Interviewer: The binder covers a patch of strands, a short helix and the glycine-rich tail of ThiS, a bacterial sulfur carrier protein.

The target sequence: MKVRVNGREESLPDGNVTLQELVETRGLVPERVVVELNLEVIPREHWPTVSLQAEDSVELVSFVGGG

The starting 94-residue minibinder: SPEKRRQLQEVKDAAAALKAAVPGVNITKDQKKILKEFLDILMDMVGSVEEAEALMAVFSRFIAIHKKKGEVNYASVLEQILGLLKTKRATLAQ

Structure prediction before any mutation:
Amino acid sequence: MKVRVNGREESLPDGNVTLQELVETRGLVPERVVVELNLEVIPREHWPTVSLQAEDSVELVSFVGGG
Amino acid sequence: SPEKRRQLQEVKDAAAALKAAVPGVNITKDQKKILKEFLDILMDMVGSVEEAEALMAVFSRFIAIHKKKGEVNYASVLEQILGLLKTKRATLAQ
Repeated sequence: MKVRVNGREESLPDGNVTLQELVETRGLVPERVVVELNLEVIPREHWPTVSLQAEDSVELVSFVGGG
Repeated sequence: SPEKRRQLQEVKDAAAALKAAVPGVNITKDQKKILKEFLDILMDMVGSVEEAEALMAVFSRFIAIHKKKGEVNYASVLEQILGLLKTKRATLAQ
């Protein structure tokens, strides 16, 4: 299936690729990431149960700072 | 500078107070979770002007969407968080 991640088209395996798996495969720290799926923010608690669909648009906004 | 650190702590204290108020807001359980996550990121993870501006862009889009849906209470808390984020950005830019 084809999705858009941070403005770039990506091909993912067909089936149940979750937001949790997407974040993990990119090596991101979950507590430091905001996920927008189709312009809606998805809370971290729901990432393991939200599967990507063809033509979904995902924004992964990650933060490094501490303050 | 000690003054900049003090100002950053004031923003963090205000964000924590807002986070403590979230359970009493008349919004959905998921909306409360999202607000908690935003406030945690604002308090602990935003450390640069660039990071503050990135989160402000998310907030601007999100506020607009939920205002159009008529979700007044949710949009109001998002605007309060955006206000704190703007203050943090200004302090970081000093």

How do they meet?

Designer: Mainly through the binder's second and third helices. All structures and binding outcomes here are computed rather than measured. Each mutant is built on the running best and compared with it.

Interviewer: In helix 3, binder Glu51 touches target Phe63 and hydrogen-bonds to the Val64 and Gly65 backbone, while binder Phe62 meets target Glu40 and Val41. Does Glu51Ile with Phe62Met improve or worsen binding?

Designer: It greatly worsens predicted binding, leaving no reliable pose. Isoleucine cannot make those hydrogen bonds, though either substitution could be responsible.

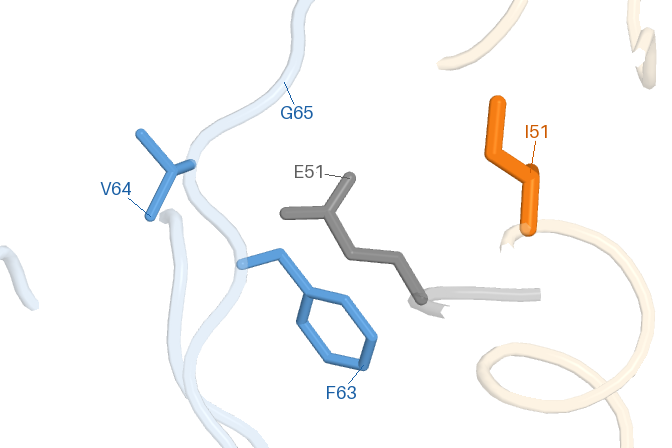
Glu51Ile overlaid on the earlier pose, with the old side chain gray, the new orange, and target Phe63, Val64 and Gly65 blue. These views use one predicted model apiece and draw its polar contacts as dashes; the description keeps to bonds found in a majority of the models.

Interviewer: Binder Asp30 hydrogen-bonds to target His46, and binder Leu55 rests against target Phe63. What would you anticipate from Asp30Gly with Leu55Lys?

Designer: A steep predicted decline, with no convincing placement. Glycine may loosen helix 2, and lysine may bury a charge against the ring.

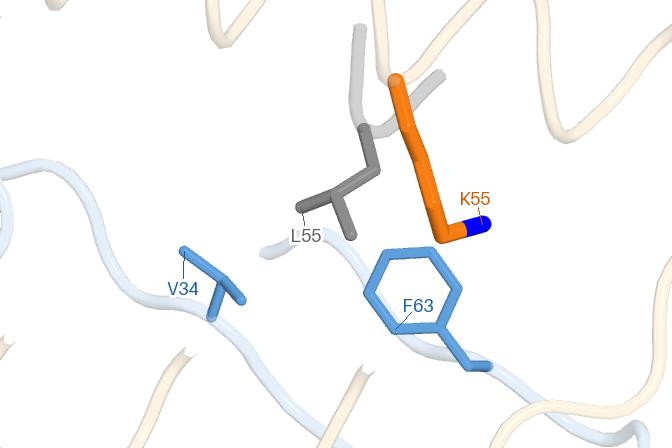
Leu55Lys on the earlier pose, beside target Val34 and Phe63.

Interviewer: Binder Met45 touches target Arg32 and shares a backbone hydrogen bond with Gly65. Binder Val58 grazes target Val34, Glu36, Val41 and Val61. After Met45His and Val58Ile, how well does it bind?

Designer: Better, by prediction, so both carry forward. His45 keeps those contacts and adds target Phe63, while Ile58 settles against target Val34, Glu36 and Val61. Fuller packing at either site may explain it.

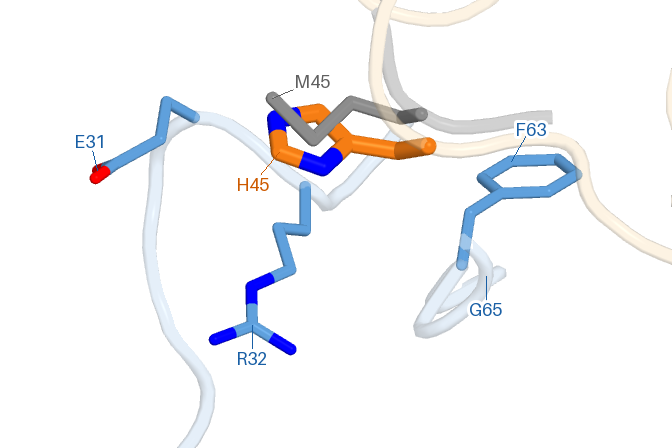
Met45His with target Glu31, Arg32, Phe63 and Gly65.

Interviewer: Near that Ile58 packing, binder Arg61 forms a salt bridge with target Glu36. Sort Ile58Leu with Arg61Tyr: stronger, weaker or no change?

Designer: Much weaker in the model, without a trustworthy pose. Tyrosine removes the positive charge, and leucine's different branching may fit the strands poorly.

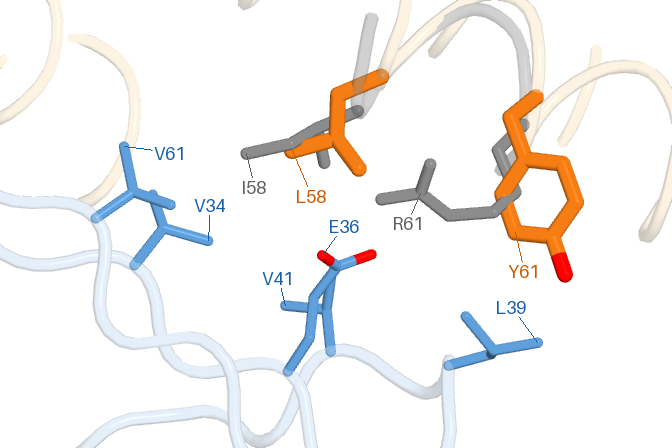
Ile58Leu and Arg61Tyr on the earlier pose, near target Val34, Glu36 and Val61.

Interviewer: In helix 2, binder Glu37 lies against target Pro43 and Arg44, hydrogen-bonding to the latter's backbone. Should I expect Glu37Ile to boost binding?

Designer: No, expect a large decline. No dependable complex emerges, plausibly because isoleucine leaves that backbone without its polar partner.

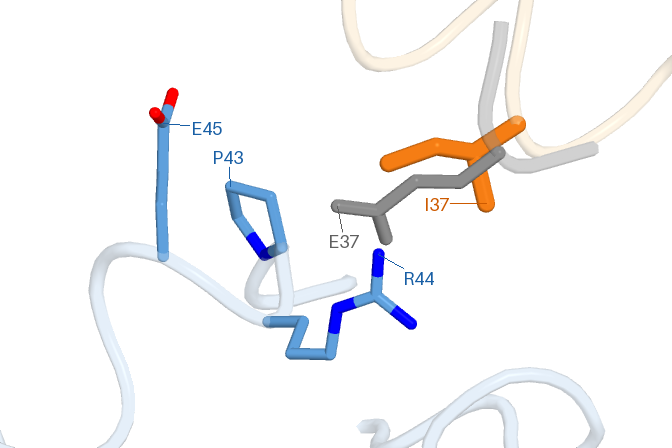
Glu37Ile with target Pro43, Arg44 and Glu45.

Interviewer: Binder Asp30 bonds to target His46, and binder Ile34 touches target Pro43. Does Asp30Glu with Ile34Leu help or hurt?

Designer: Neither; the prediction looks neutral, so the running best stays. Leu34 touches target Val41 and Pro43, while Glu30 loses the hydrogen bond and approaches the target's negative Glu45. These effects may cancel.

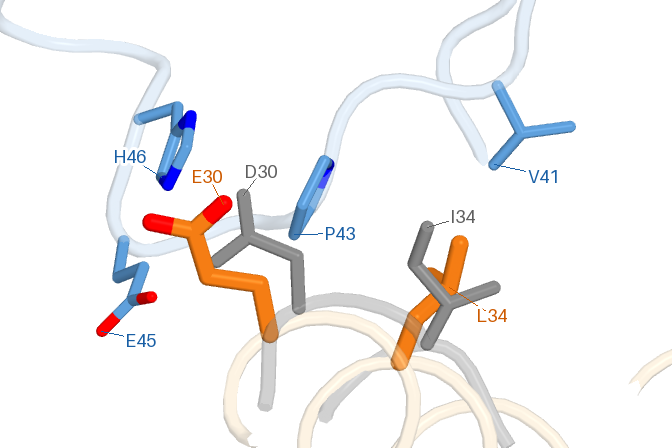
Asp30Glu and Ile34Leu with target Val41, Pro43, Glu45 and His46.

Interviewer: Binder His45 contacts target Arg32, Phe63 and Gly65, and Lys88, in binder helix 4, brushes target Gly67. What would His45Ser with Lys88His do?

Designer: Essentially nothing to predicted binding, and neither is kept. Ser45 retains only the backbone bond, and His88 has no stable contact. The packing of His45 seems dispensable.

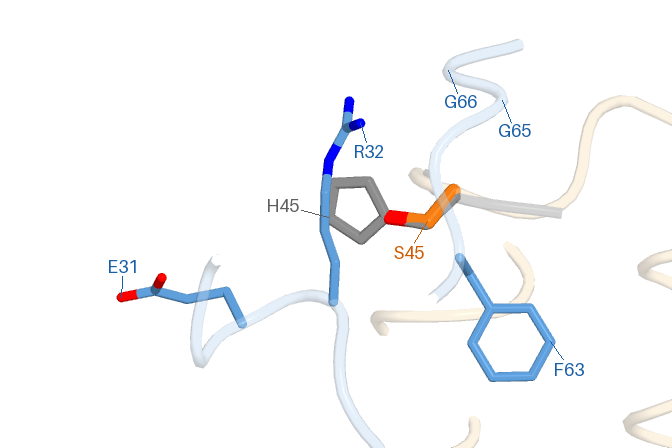
His45Ser with target Arg32, Phe63 and Gly65.

Interviewer: Binder Asp30 both touches and bonds to target His46, while binder Asp44 skims the tail glycines. How is binding after Asp30Asn and Asp44Asn?

Designer: Weaker, the model suggests. Asn30 keeps the hydrogen bond but loses the packing, Asn44 gains a backbone bond to target Gly67, and binder Ile58 loses target Val34. Removing two negative charges may matter, but the cause is unclear.

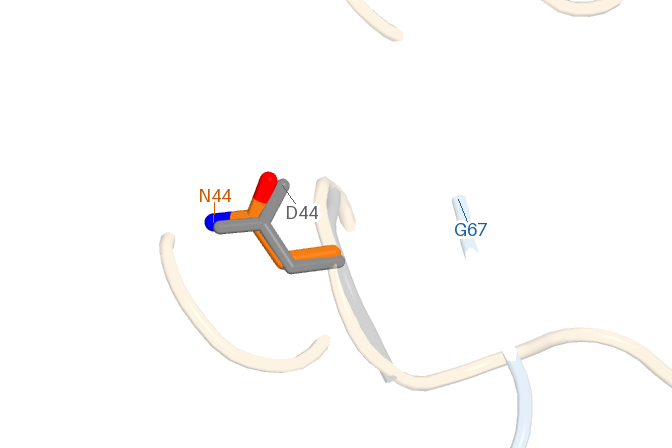
Asp44Asn with target Gly67.

Interviewer: The binder's loop residue Val46 and its Glu51 both touch target Phe63, and Glu51 bonds to the tail backbone. Which bin for Val46Ile with Glu51Asp: stronger, weaker or unchanged?

Designer: Stronger, as predicted, making this the running best. Both still touch Phe63, though binder His45 no longer does, and Asp51 bonds to target Gly65 but not Val64. These contacts don't explain the gain.

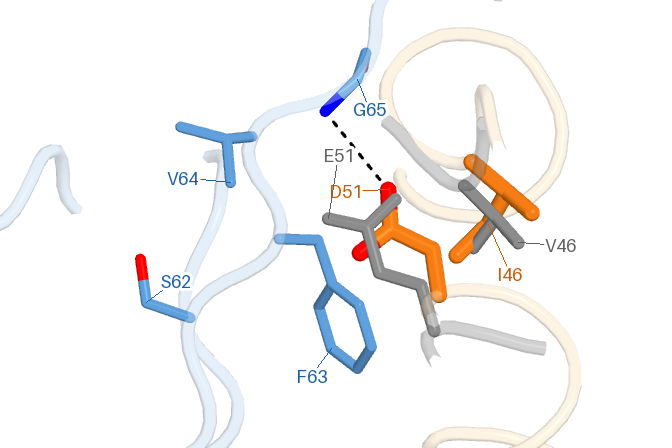
Val46Ile and Glu51Asp with target Phe63, Val64 and Gly65.

Interviewer: Binder His45 now leans only on target Arg32. Should His45Tyr boost binding?

Designer: No, expect no change, so histidine stays. Tyrosine reaches target Glu31, Arg32 and Gly65 and restores the backbone bond, but extra contact here apparently adds little.

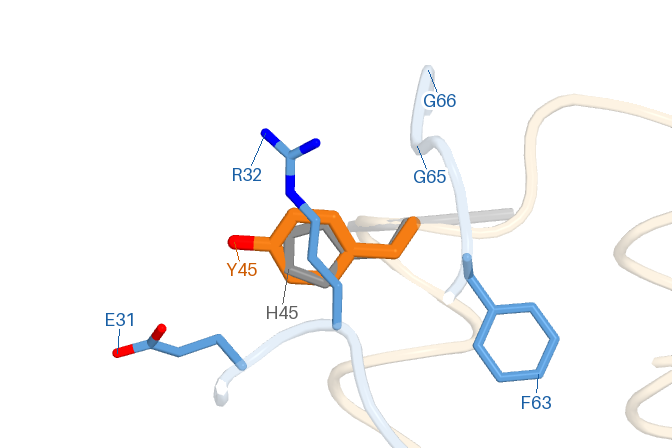
His45Tyr with target Glu31, Arg32 and Gly65.

Interviewer: With His45 still against target Arg32, binder Ala54 just reaches target Phe63. Does His45Lys with Ala54Tyr improve or worsen binding?

Designer: It sharply worsens the prediction, and the pose becomes uncertain. Lysine may repel Arg32, or tyrosine may overcrowd alanine's space.

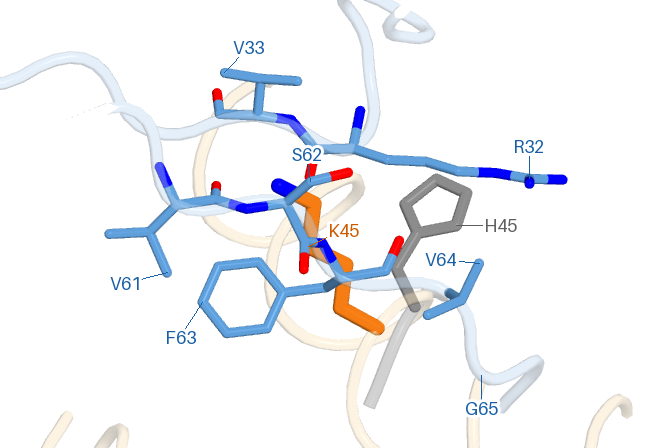
His45Lys on the earlier pose, near target Arg32 and Phe63.

Interviewer: Binder Glu37 still meets target Pro43 and the Arg44 backbone. What do you anticipate from Glu37Tyr?

Designer: A large predicted decline, with no credible docking. Together with isoleucine's result, this suggests that the start of the target's helix favors a carboxylate, which can accept hydrogen bonds from exposed backbone amides.

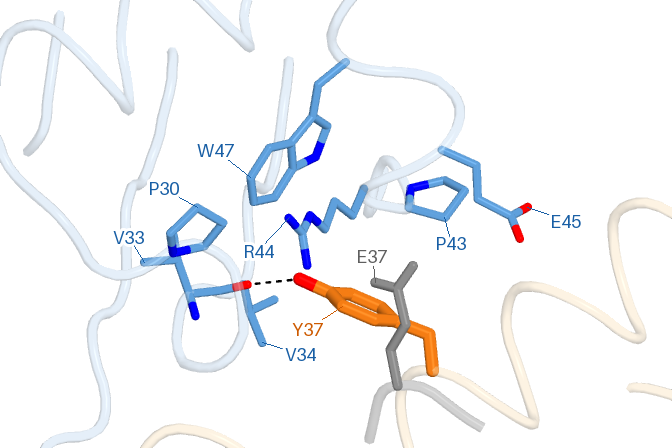
Glu37Tyr with target Pro43, Arg44 and Trp47.

Interviewer: Binder Ile46 touches target Phe63, and binder Ile65 grazes target Leu39. After Ile46Asn and Ile65Glu, how well does it bind?

Designer: Far less well, by prediction. Asn46 shifts to target Gly66, Glu65 has no lasting contact, and binder Asp30 loses its bond to target His46. Both substitutions put polar groups by hydrophobic surface, which may unsettle the interface.

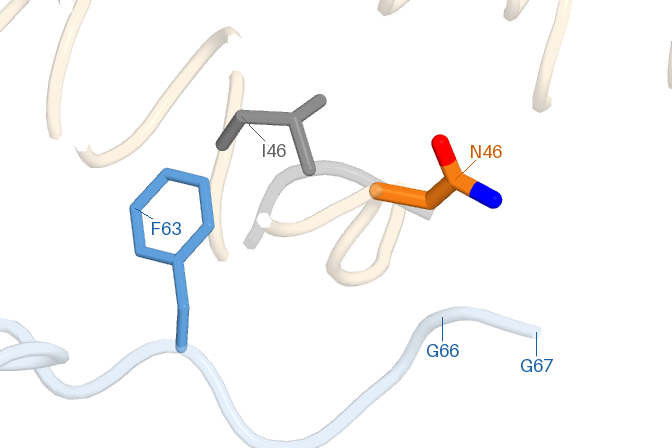
Ile46Asn with target Phe63, Gly66 and Gly67.

Interviewer: Take that same Ile46, against target Phe63. Is Ile46Val alone stronger, weaker or unchanged?

Designer: Unchanged in the model, and isoleucine stays. Valine only brushes the tail glycines, so this contact with Phe63 appears optional.

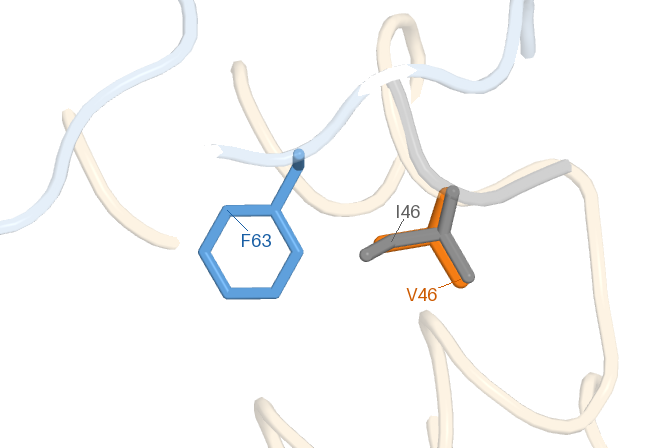
Ile46Val with target Phe63.

Interviewer: Binder Ile41 and Leu55 press on target Phe63 from helices 2 and 3. Should I expect a boost from Ile41Pro with Leu55Phe?

Designer: No, expect a severe decline, with no settled pose. Proline may disrupt helix 2, and phenylalanine may crowd the target's ring.

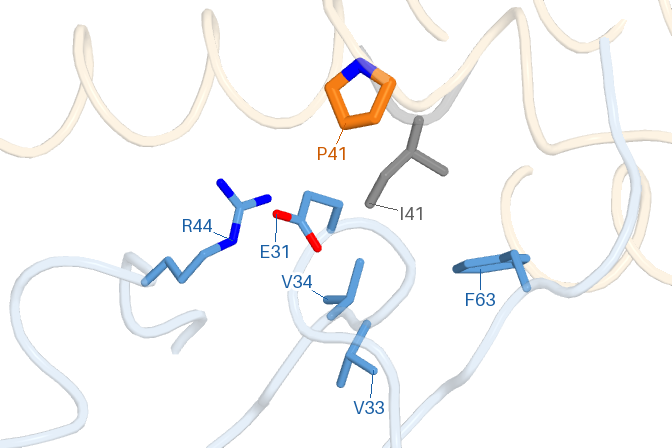
Ile41Pro on the earlier pose, near target Val34 and Phe63.

Interviewer: Binder Phe62 now rests on target Val41. Does Phe62Gln improve or worsen binding?

Designer: It greatly improves predicted binding and joins the running best. Glutamine keeps that contact and hydrogen-bonds to target Glu36 and the Leu39 backbone, while binder Glu37 gains a salt bridge to target Arg44. The amide probably satisfies polar groups that a phenyl ring cannot.

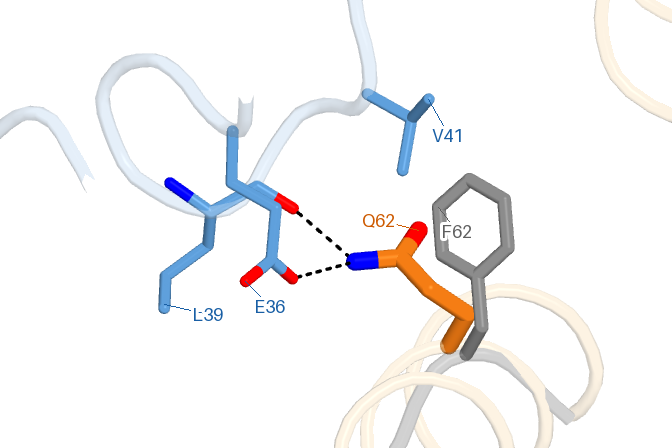
Phe62Gln with target Glu36, Leu39 and Val41.

Interviewer: Binder Asp51 contacts target Phe63 and Gly65, while Thr91, in binder helix 4, has no regular target partner. What would you anticipate from Asp51Glu with Thr91Ile?

Designer: Essentially no predicted change, so neither is kept. Glu51 regains the bond to target Val64, and Ile91 remains unengaged. Either acid seems to suit the tail.

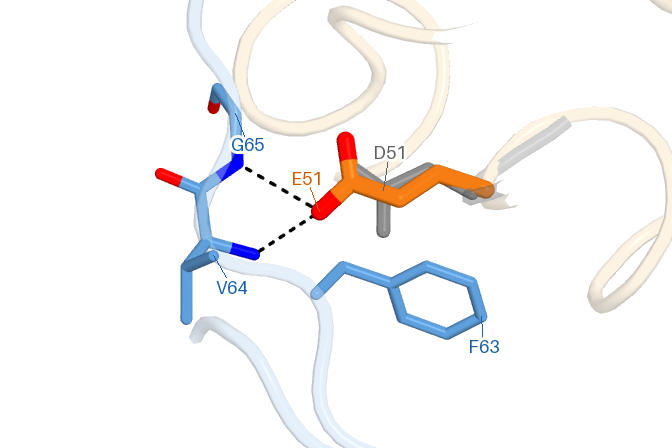
Asp51Glu with target Phe63, Val64 and Gly65.

Interviewer: Which design ranks best overall?

Designer: The one carrying Met45His, Val46Ile, Glu51Asp, Val58Ile and Phe62Gln, predicted to bind far better than the start, with a confidently modelled interface.

Its sequence: SPEKRRQLQEVKDAAAALKAAVPGVNITKDQKKILKEFLDILMDHIGSVEDAEALMAIFSRQIAIHKKKGEVNYASVLEQILGLLKTKRATLAQ

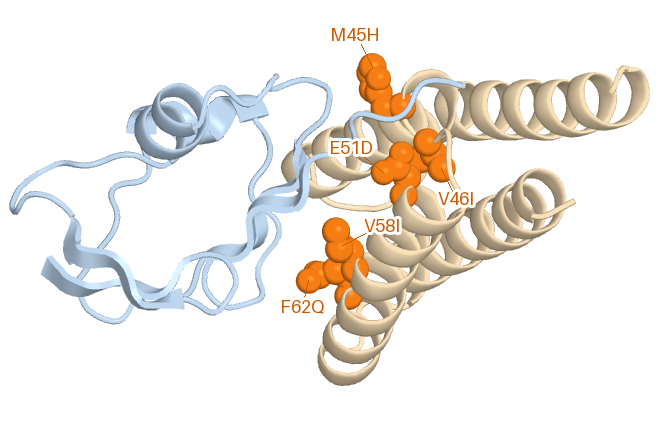
The final complex, with the target pale blue, the binder pale orange, and side chains differing from the start as orange spheres.

Interviewer: What does this target want from a binder?

Designer: The predictions most clearly favor binder Glu37 against the target's Arg44 backbone, and binder Gln62 bridging target Glu36 and Leu39. Single substitutions support both.

With less certainty, since the evidence comes from pairs, they favor aliphatic Ile41 and Leu55 around target Phe63, and Ile58 on the target's strands. They also favor the binder's Arg61 opposite target Glu36, and acids at binder positions 30 and 51, facing target His46 and the tail. Binder position 46 accepts valine or isoleucine, and 45 accepts histidine, serine or tyrosine.

They disfavor isoleucine or tyrosine at binder position 37, and suggest avoiding polar replacements for the aliphatic contacts, aromatic bulk at 54 or 55, lysine beside target Arg32, and glycine or proline within helix 2.